# Reading a two-helix binder against a response regulator from *Labrys okinawensis*

The target is a two-component system response regulator from *Labrys okinawensis*; the sequence shown may be one domain of it.

Target sequence: MTSTQPLFVIAVIDDDRDVLGSLRFLLEAEDFKVRTYLSGAACLSQMASFAPDCFVIDYKMDEMDGLQLAQLLRERGQHGPVVLITGYPDDMIEHKAHRAGIQHVVLKPHIAESLVANVRAAIANKGFPNDIR

Starting binder sequence: MSEEEEEEEEEEIERRYFRLWVDILIELLQLYRYVKKKGDPDAEKLLKEIREIFDELFEEAEKALKKFKERRQ

Structure prediction before any mutation:
Amino acid sequence: MTSTQPLFVIAVIDDDRDVLGSLRFLLEAEDFKVRTYLSGAACLSQMASFAPDCFVIDYKMDEMDGLQLAQLLRERGQHGPVVLITGYPDDMIEHKAHRAGIQHVVLKPHIAESLVANVRAAIANKGFPNDIR
Amino acid sequence: MSEEEEEEEEEEIERRYFRLWVDILIELLQLYRYVKKKGDPDAEKLLKEIREIFDELFEEAEKALKKFKERRQ
Repeated sequence: MTSTQPLFVIAVIDDDRDVLGSLRFLLEAEDFKVRTYLSGAACLSQMASFAPDCFVIDYKMDEMDGLQLAQLLRERGQHGPVVLITGYPDDMIEHKAHRAGIQHVVLKPHIAESLVANVRAAIANKGFPNDIR
Repeated sequence: MSEEEEEEEEEEIERRYFRLWVDILIELLQLYRYVKKKGDPDAEKLLKEIREIFDELFEEAEKALKKFKERRQ
């Protein structure tokens, strides 16, 4: 018998199909519903009638980085919390994310525990109290 | 320990395995991309083997997740 409680829906954006599959696997094991997008453009074009509970966005994508995508999503009325993933240790990315109102940055390696924890924390703090946009 | 507590503990152990499994998958992908970006022609056989290992591990992970979800219904 399945639970009658609604499952949170996580949108995951990464230009690597195998990363998307791995992250979907992880989040589904944690009882989230997952929608995956292979690019920022695909996410923006398909998001018009859908408001996920959290966005998981890869920072380094070729045509549009994850911070640009997050800003465009907010400009289009999507105010769900964002968890940014980066595989590159870059002091500036954490500062840039913070200035963009993104409070959850997950670093590689050992992503899985940190990602799950950050997604749960972001959902618990819905309403973007520190969102200046 | 009650049966309910044992079942919850077993589920948490399985979730920990899924998290470790995902970390391995992601690390394999990072290694694959790093080696491919270097462009060493002598590494083509290694790239193929890494790819095959990833595909096999991902397939087994999906089977394990399916069983985990079925047991919880």

Every structure here is computed, and so is every verdict on binding: these are judgments of predicted interface quality, with no experiment behind them.

## Along the binder's first helix

The starting binder serves as the first reference, and each design makes one change to the reference of the moment. The first is Tyr17Val. Tyr17 sits on helix 1 and has no steady contact with the target. Here's what Tyr17Val does to this binder: it lowers predicted affinity by a large margin, so the reference stands. The variant has no reliably predicted placement on the target, which leaves no new contacts to read. Since Tyr17 wasn't touching the target to begin with, the contacts don't explain the loss.

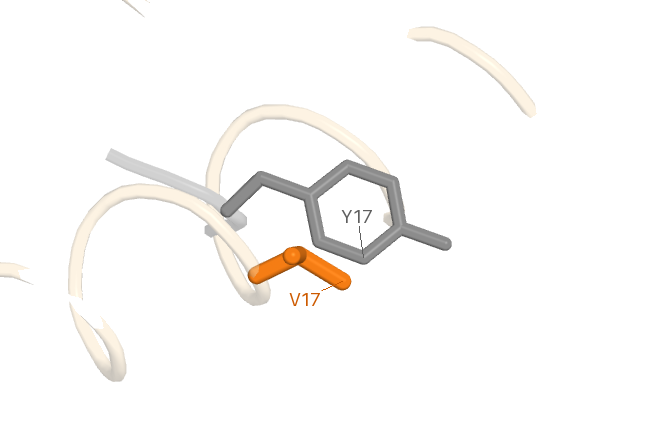
Close-up of Tyr17Val, with the old side chain gray and the new one orange; target residues are drawn in blue in these views, but none is close enough to appear here. Each close-up shows one of several predicted models, with close polar atoms joined by dashes; the text counts only contacts that most of the models share.

The next design carries Asp23Lys. In the reference, the binder's Asp23 lies against the target's His110, and its side chain hydrogen-bonds to the backbone of Ile111 and Ala112. The complex between the target and the Asp23Lys variant is predicted to bind far less tightly than the reference, which is kept. Lys23 forms a salt bridge with the target's Glu113, and the binder's Arg15 picks up one with Glu30. The likely reason for the drop is that these charge pairs don't make up for the lost backbone hydrogen bonds.

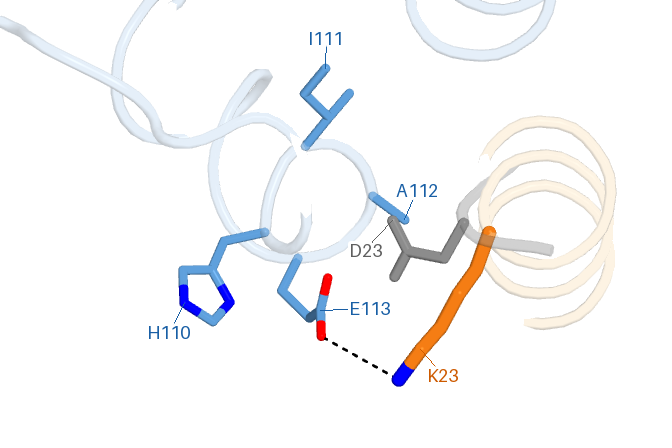
Close-up of Asp23Lys, with the target's His110, Ile111, Ala112 and Glu113.

Leu29Tyr comes next. Leu29 is further along helix 1, where it rests against the target's Asp18 and Val19. If you make Leu29Tyr in this binder, predicted binding to the target goes down sharply, and the reference doesn't move. The model can't settle on a pose for this variant, so Tyr29 has no contacts to report. Tyrosine is larger than leucine and carries a hydroxyl, and one or both may suit this spot poorly.

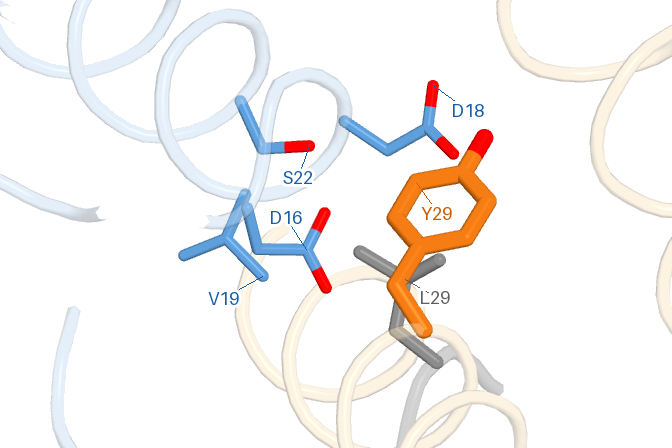
Close-up of Leu29Tyr, with the target's Asp16, Asp18, Val19 and Ser22.

Phe18Lys swaps an aromatic side chain for a charged one. Phe18 packs against the target's Phe25 and Ala29. The binder is changed by Phe18Lys. What follows for binding is a large predicted impairment, and the design is set aside. Once more the predicted placement is too uncertain to read. A plausible cause is that a positively charged lysine is a poor partner for two nonpolar residues.

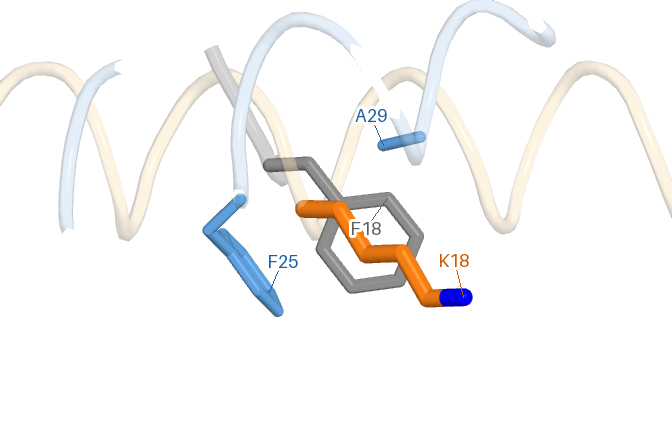
Close-up of Phe18Lys, with the target's Phe25 and Ala29.

In the next design the change is Arg33Gly. The binder's Arg33 lies alongside the target's Asp16 and forms a salt bridge with it. The model suggests that Arg33Gly leaves affinity for the target far lower than before, so the reference carries on unchanged. No dependable pose emerges. Glycine has no side chain to offer Asp16, and the missing charge pair probably contributes to the loss.

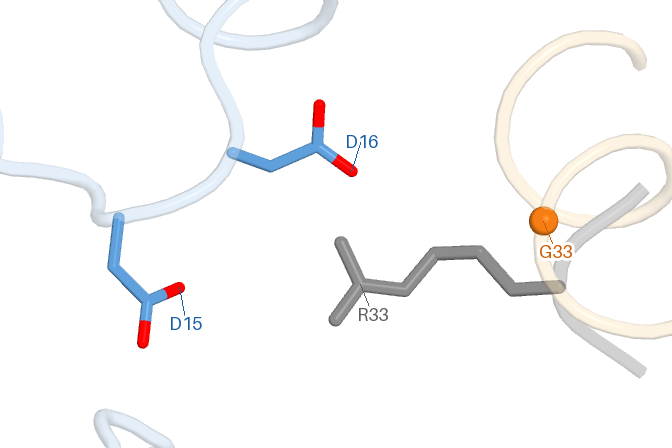
Close-up of Arg33Gly, with the target's Asp15 and Asp16.

## Small and charged side chains on both helices

Ala61Pro moves to helix 2, where the small Ala61 sits against the target's Phe25. Here's what Ala61Pro does to this binder: it lowers predicted affinity, and by a lot. The reference remains as it was. The variant's position on the target can't be predicted with confidence. Proline tends to disrupt a helix when placed inside one, so the damage may be to the binder's own shape rather than to the single contact with Phe25.

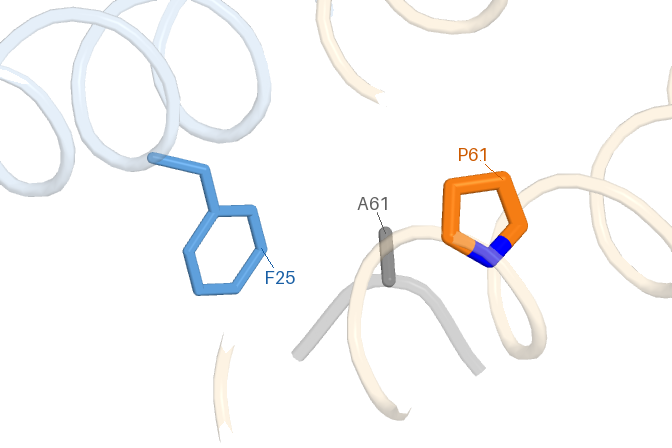
Close-up of Ala61Pro, with the target's Phe25.

Arg19Phe replaces a residue with a dual role. Arg19, on helix 1, packs along the target's Leu26, Ala112 and Glu113 and forms salt bridges with Glu30 and Glu113. The complex between the target and the Arg19Phe variant is predicted to bind much less tightly than the reference, which stays in place. Phe19 still covers Leu26, Glu30, Ala112 and Glu113, and adds Val116. The binder's Arg15 and Arg16 now pair with Glu30 and Glu113, but Arg15 gives up its contacts with Ala29 and Asp31 and comes near the target's Arg120, a like charge. Lys69 also loses its salt bridge with Glu28. It seems that packing alone can't replace a positive charge beside two glutamates.

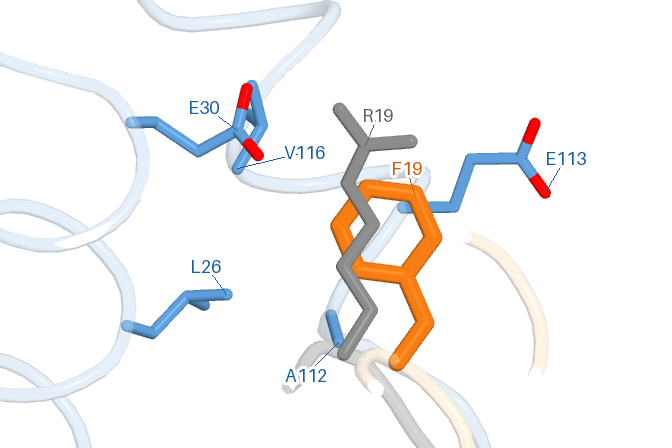
Close-up of Arg19Phe, with the target's Leu26, Glu30, Ala112, Glu113 and Val116.

Arg51Glu reverses a charge on helix 2, where the binder's Arg51 forms a salt bridge with the target's Asp18. If you make Arg51Glu in this binder, predicted binding to the target falls steeply, and the reference holds. Glu51 makes no steady contact. Ile26 and Asp23 gain some packing, while Arg15 loses its salt bridge with Asp31, Val22 its contact with Leu26, and Phe54 its contact with Asp18. The simplest reading is that a negative side chain is repelled by Asp18.

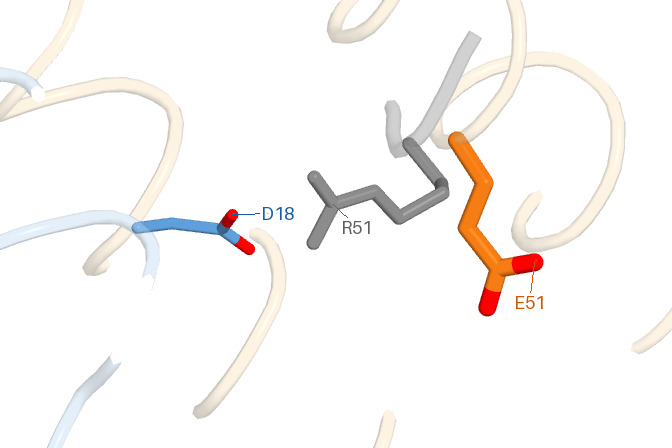
Close-up of Arg51Glu, with the target's Asp18.

Phe58Gly strips a large side chain from helix 2. Phe58 packs on the target's Gly21. The binder is changed by Phe58Gly. What follows for binding is a predicted impairment, plain but not among the largest, and the reference is retained. Gly58 has no steady contact with the target. Losing the ring's contact may matter, and so may glycine's flexibility, which tends to weaken a helix.

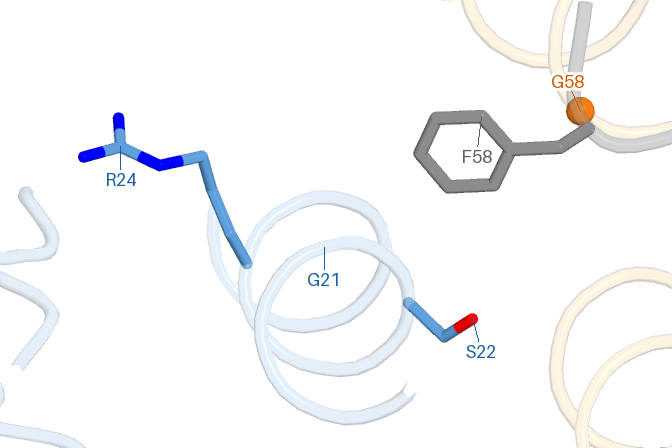
Close-up of Phe58Gly, with the target's Gly21, Ser22 and Arg24.

## Around the target's Phe25

Val22Ala trims a side chain in the middle of helix 1. Val22 packs on the target's Phe25, Leu26 and Ala112. The model suggests that Val22Ala leaves affinity for the target higher than before, a plain gain, and this design becomes the new reference. Ala22 keeps Phe25 and Leu26 but gives up Ala112. Its neighbors take up more of the surface: Trp21 now packs on Phe25, Asp23 on Ala112 and Ile26 on Ile111. Perhaps the smaller side chain leaves room for these residues to settle closer.

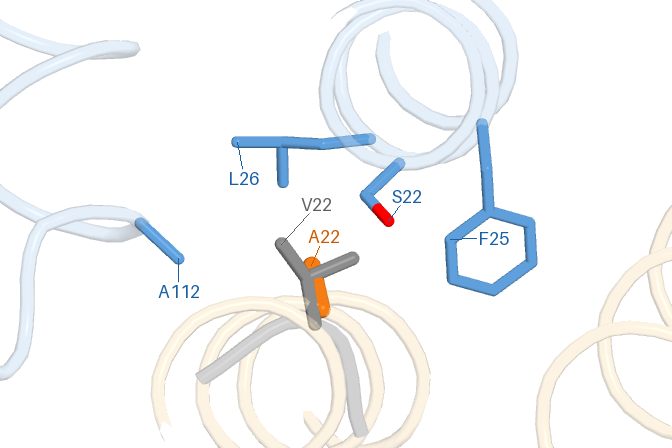
Close-up of Val22Ala, with the target's Ser22, Phe25, Leu26 and Ala112.

With Ala22 now in the reference, Phe18Tyr returns to position 18, where Phe18 still packs on the target's Phe25 and Ala29. Here's what Phe18Tyr does to this binder: it lowers predicted affinity by a wide margin, and the Ala22 reference stays. The whole pose shifts. Tyr18 keeps Phe25 but loses Ala29, and Arg19 loses its salt bridge with Glu113. The added hydroxyl is the only difference between the two side chains, so its polarity or its bulk is probably unwelcome here.

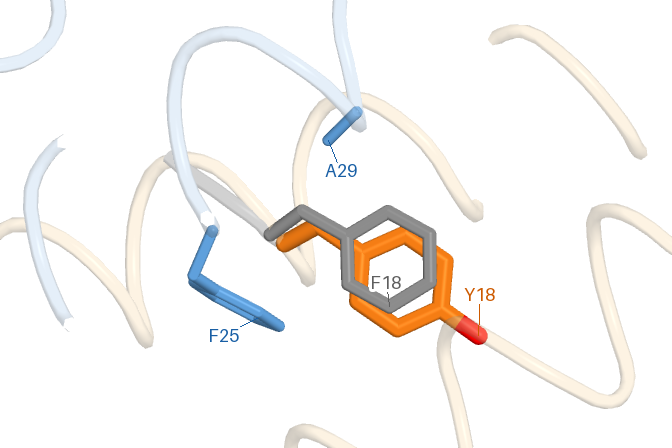
Close-up of Phe18Tyr, with the target's Phe25 and Ala29.

Phe18Val tests the same position with a smaller, nonpolar side chain in place of the ring that meets Phe25 and Ala29. The complex between the target and the Phe18Val variant is predicted to bind far less tightly than the reference, which is unchanged. Val18 still reaches both target residues. Elsewhere, Lys69 trades its salt bridge with Glu28 for a hydrogen bond to that residue's backbone, and Gln30 loses its contact with Lys108. A list of contacts doesn't account for so large a drop, though valine's smaller size and lack of an aromatic ring may mean weaker packing.

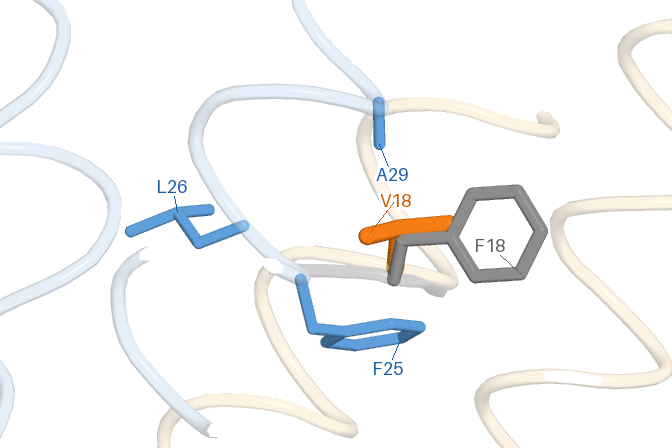
Close-up of Phe18Val, with the target's Phe25, Leu26 and Ala29.

## Facing the target's Lys108 to Glu113

Gln30Asp puts a negative charge on helix 1. The neutral Gln30 packs against the target's Lys108. If you make Gln30Asp in this binder, predicted binding to the target goes up, again plainly, and the reference now carries both Ala22 and Asp30. Asp30 forms a salt bridge with Lys108. Opposite charges attract, which is the likely source of the gain.

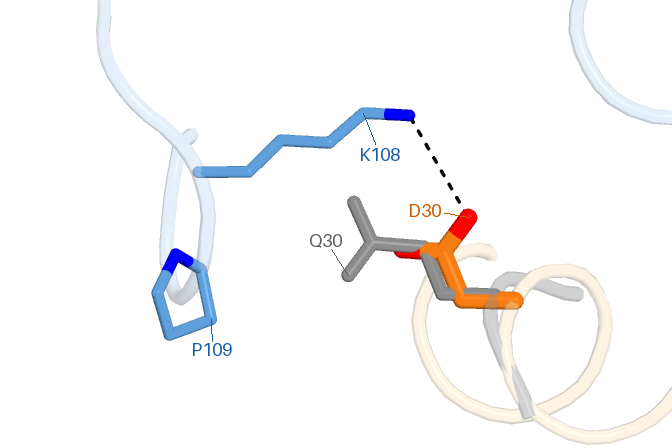
Close-up of Gln30Asp, with the target's Lys108 and Pro109.

Ile26Phe enlarges a nonpolar side chain. In the current reference, Ile26 packs on the target's Ile111. The binder is changed by Ile26Phe. What follows for binding is no net predicted effect, so the reference is kept. Phe26 touches more of the target, reaching Ser22, Leu23 and Leu26 as well as Ile111. The added contacts bring no predicted benefit, and nothing in them says why.

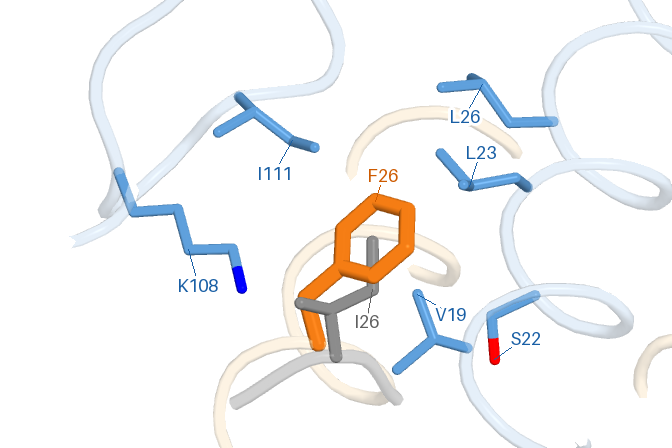
Close-up of Ile26Phe, with the target's Val19, Ser22, Leu23, Leu26, Lys108 and Ile111.

Asp23Lys appears again, this time on the reference with Ala22 and Asp30. Asp23 now packs on the target's His110 and Ala112, and still hydrogen-bonds to the backbone of Ile111 and Ala112. The model suggests that Asp23Lys leaves affinity for the target far lower than before, and the reference survives. Lys23 touches Ala112 and pairs with Glu113, while Arg19 loses its own salt bridge with Glu113 and its packing on Ala112 and Glu113. Leu25 gains a contact with Phe25. As in the earlier background, the loss of Asp23's backbone hydrogen bonds is the likeliest cause.

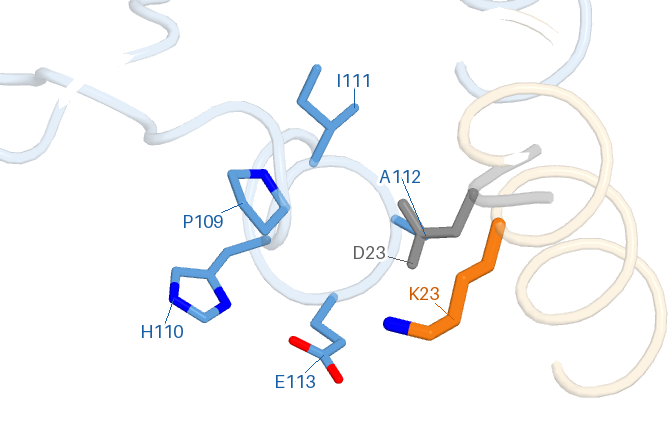
Close-up of Asp23Lys in the later reference, with the target's Pro109, His110, Ile111, Ala112 and Glu113.

## Outlying positions and the helix 2 edge

Glu10Gln removes a negative charge near the start of helix 1, where Glu10 has no steady contact with the target. Here's what Glu10Gln does to this binder: it leaves predicted affinity about where it was, and the reference continues. Gln10 doesn't contact the target either, which fits a position that plays little direct part in the interface.

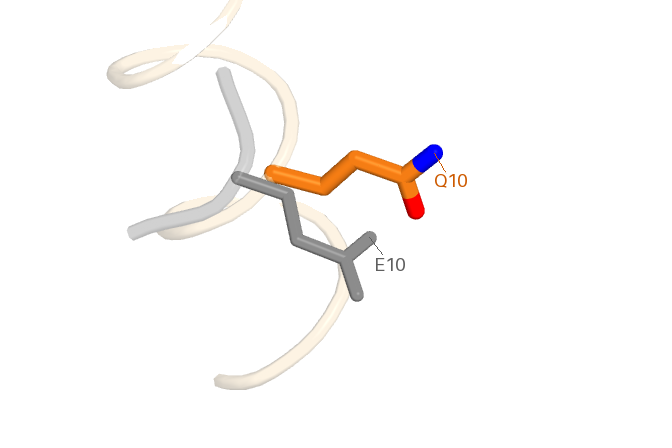
Close-up of Glu10Gln; no target residue is close enough to be drawn.

Tyr32Arg changes another helix 1 residue that makes no steady contact with the target. The complex between the target and the Tyr32Arg variant is predicted to bind far less tightly than the reference, which keeps its place. The variant yields no trustworthy pose. Tyr32 had no contact to lose, so the interface offers no explanation.

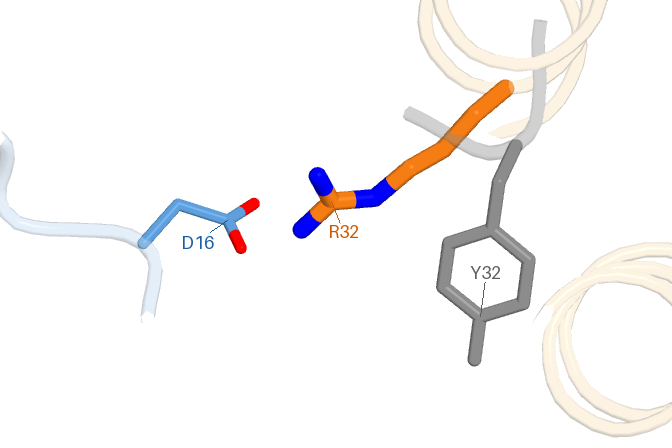
Close-up of Tyr32Arg, with the variant laid onto the earlier design's pose and the target's Asp16 shown.

Phe58Ser goes back to helix 2, where Phe58 packs on the target's Gly21. If you make Phe58Ser in this binder, predicted binding to the target stays about level, and the reference isn't replaced. Ser58 has no steady contact with the target, while nearby Glu62 forms a salt bridge with Arg24. That pairing may offset the lost packing. It also suggests that the contact with Gly21 isn't essential, and that glycine's flexibility was part of the trouble with Phe58Gly.

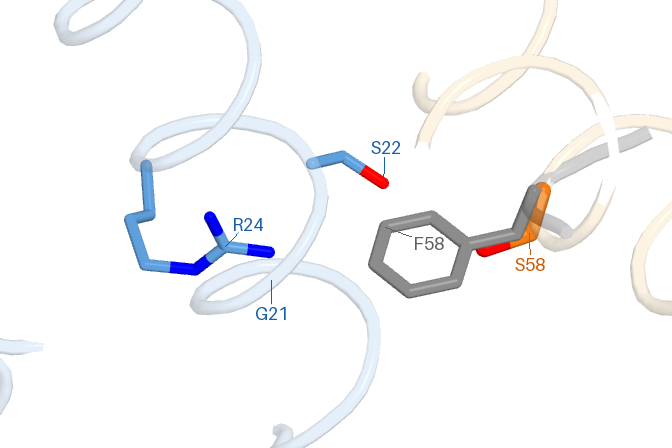
Close-up of Phe58Ser, with the target's Gly21, Ser22 and Arg24.

## The finished design

The overall best is the reference carrying Val22Ala/Gln30Asp. It is predicted to bind far better than the starting binder, with a confidently modelled interface.

Final binder sequence: MSEEEEEEEEEEIERRYFRLWADILIELLDLYRYVKKKGDPDAEKLLKEIREIFDELFEEAEKALKKFKERRQ

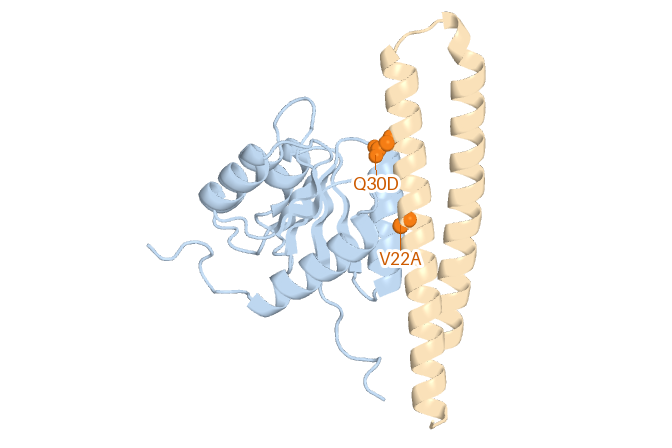
The whole final complex, with the target in pale blue, the binder in pale orange, and the side chains that differ from the start as orange spheres.

## What this target wants from a binder

The predictions favor a first helix that matches the target's surface residue by residue. At position 18 they favor phenylalanine, set against the target's Phe25 and Ala29: lysine, tyrosine and valine all fall far short. Position 22, close by, does better with alanine than with valine. Position 26 accepts either isoleucine or phenylalanine, so a bigger nonpolar group there earns nothing extra. Leucine is favored at 29, though tyrosine is the only alternative tried.

Charge needs to be placed by position. Arginine is favored at 19, near Glu30 and Glu113; at 33, near Asp16; and at 51, near Asp18. Aspartate is favored at 30, opposite Lys108, and at 23, where it hydrogen-bonds to the backbone of Ile111 and Ala112. Lysine fails at 23 in both backgrounds, even though it finds Glu113.

On helix 2, position 61 favors alanine over proline. Position 58 is more forgiving: serine does about as well as phenylalanine, while glycine does worse.

The things to avoid are a charge or an added hydroxyl at position 18, a negative charge facing Asp18, and proline or glycine within the helices. Tyr17 and Tyr32 also deserve caution. Neither touches the target, yet the one replacement tried at each is predicted to be very costly, for reasons the contacts don't show.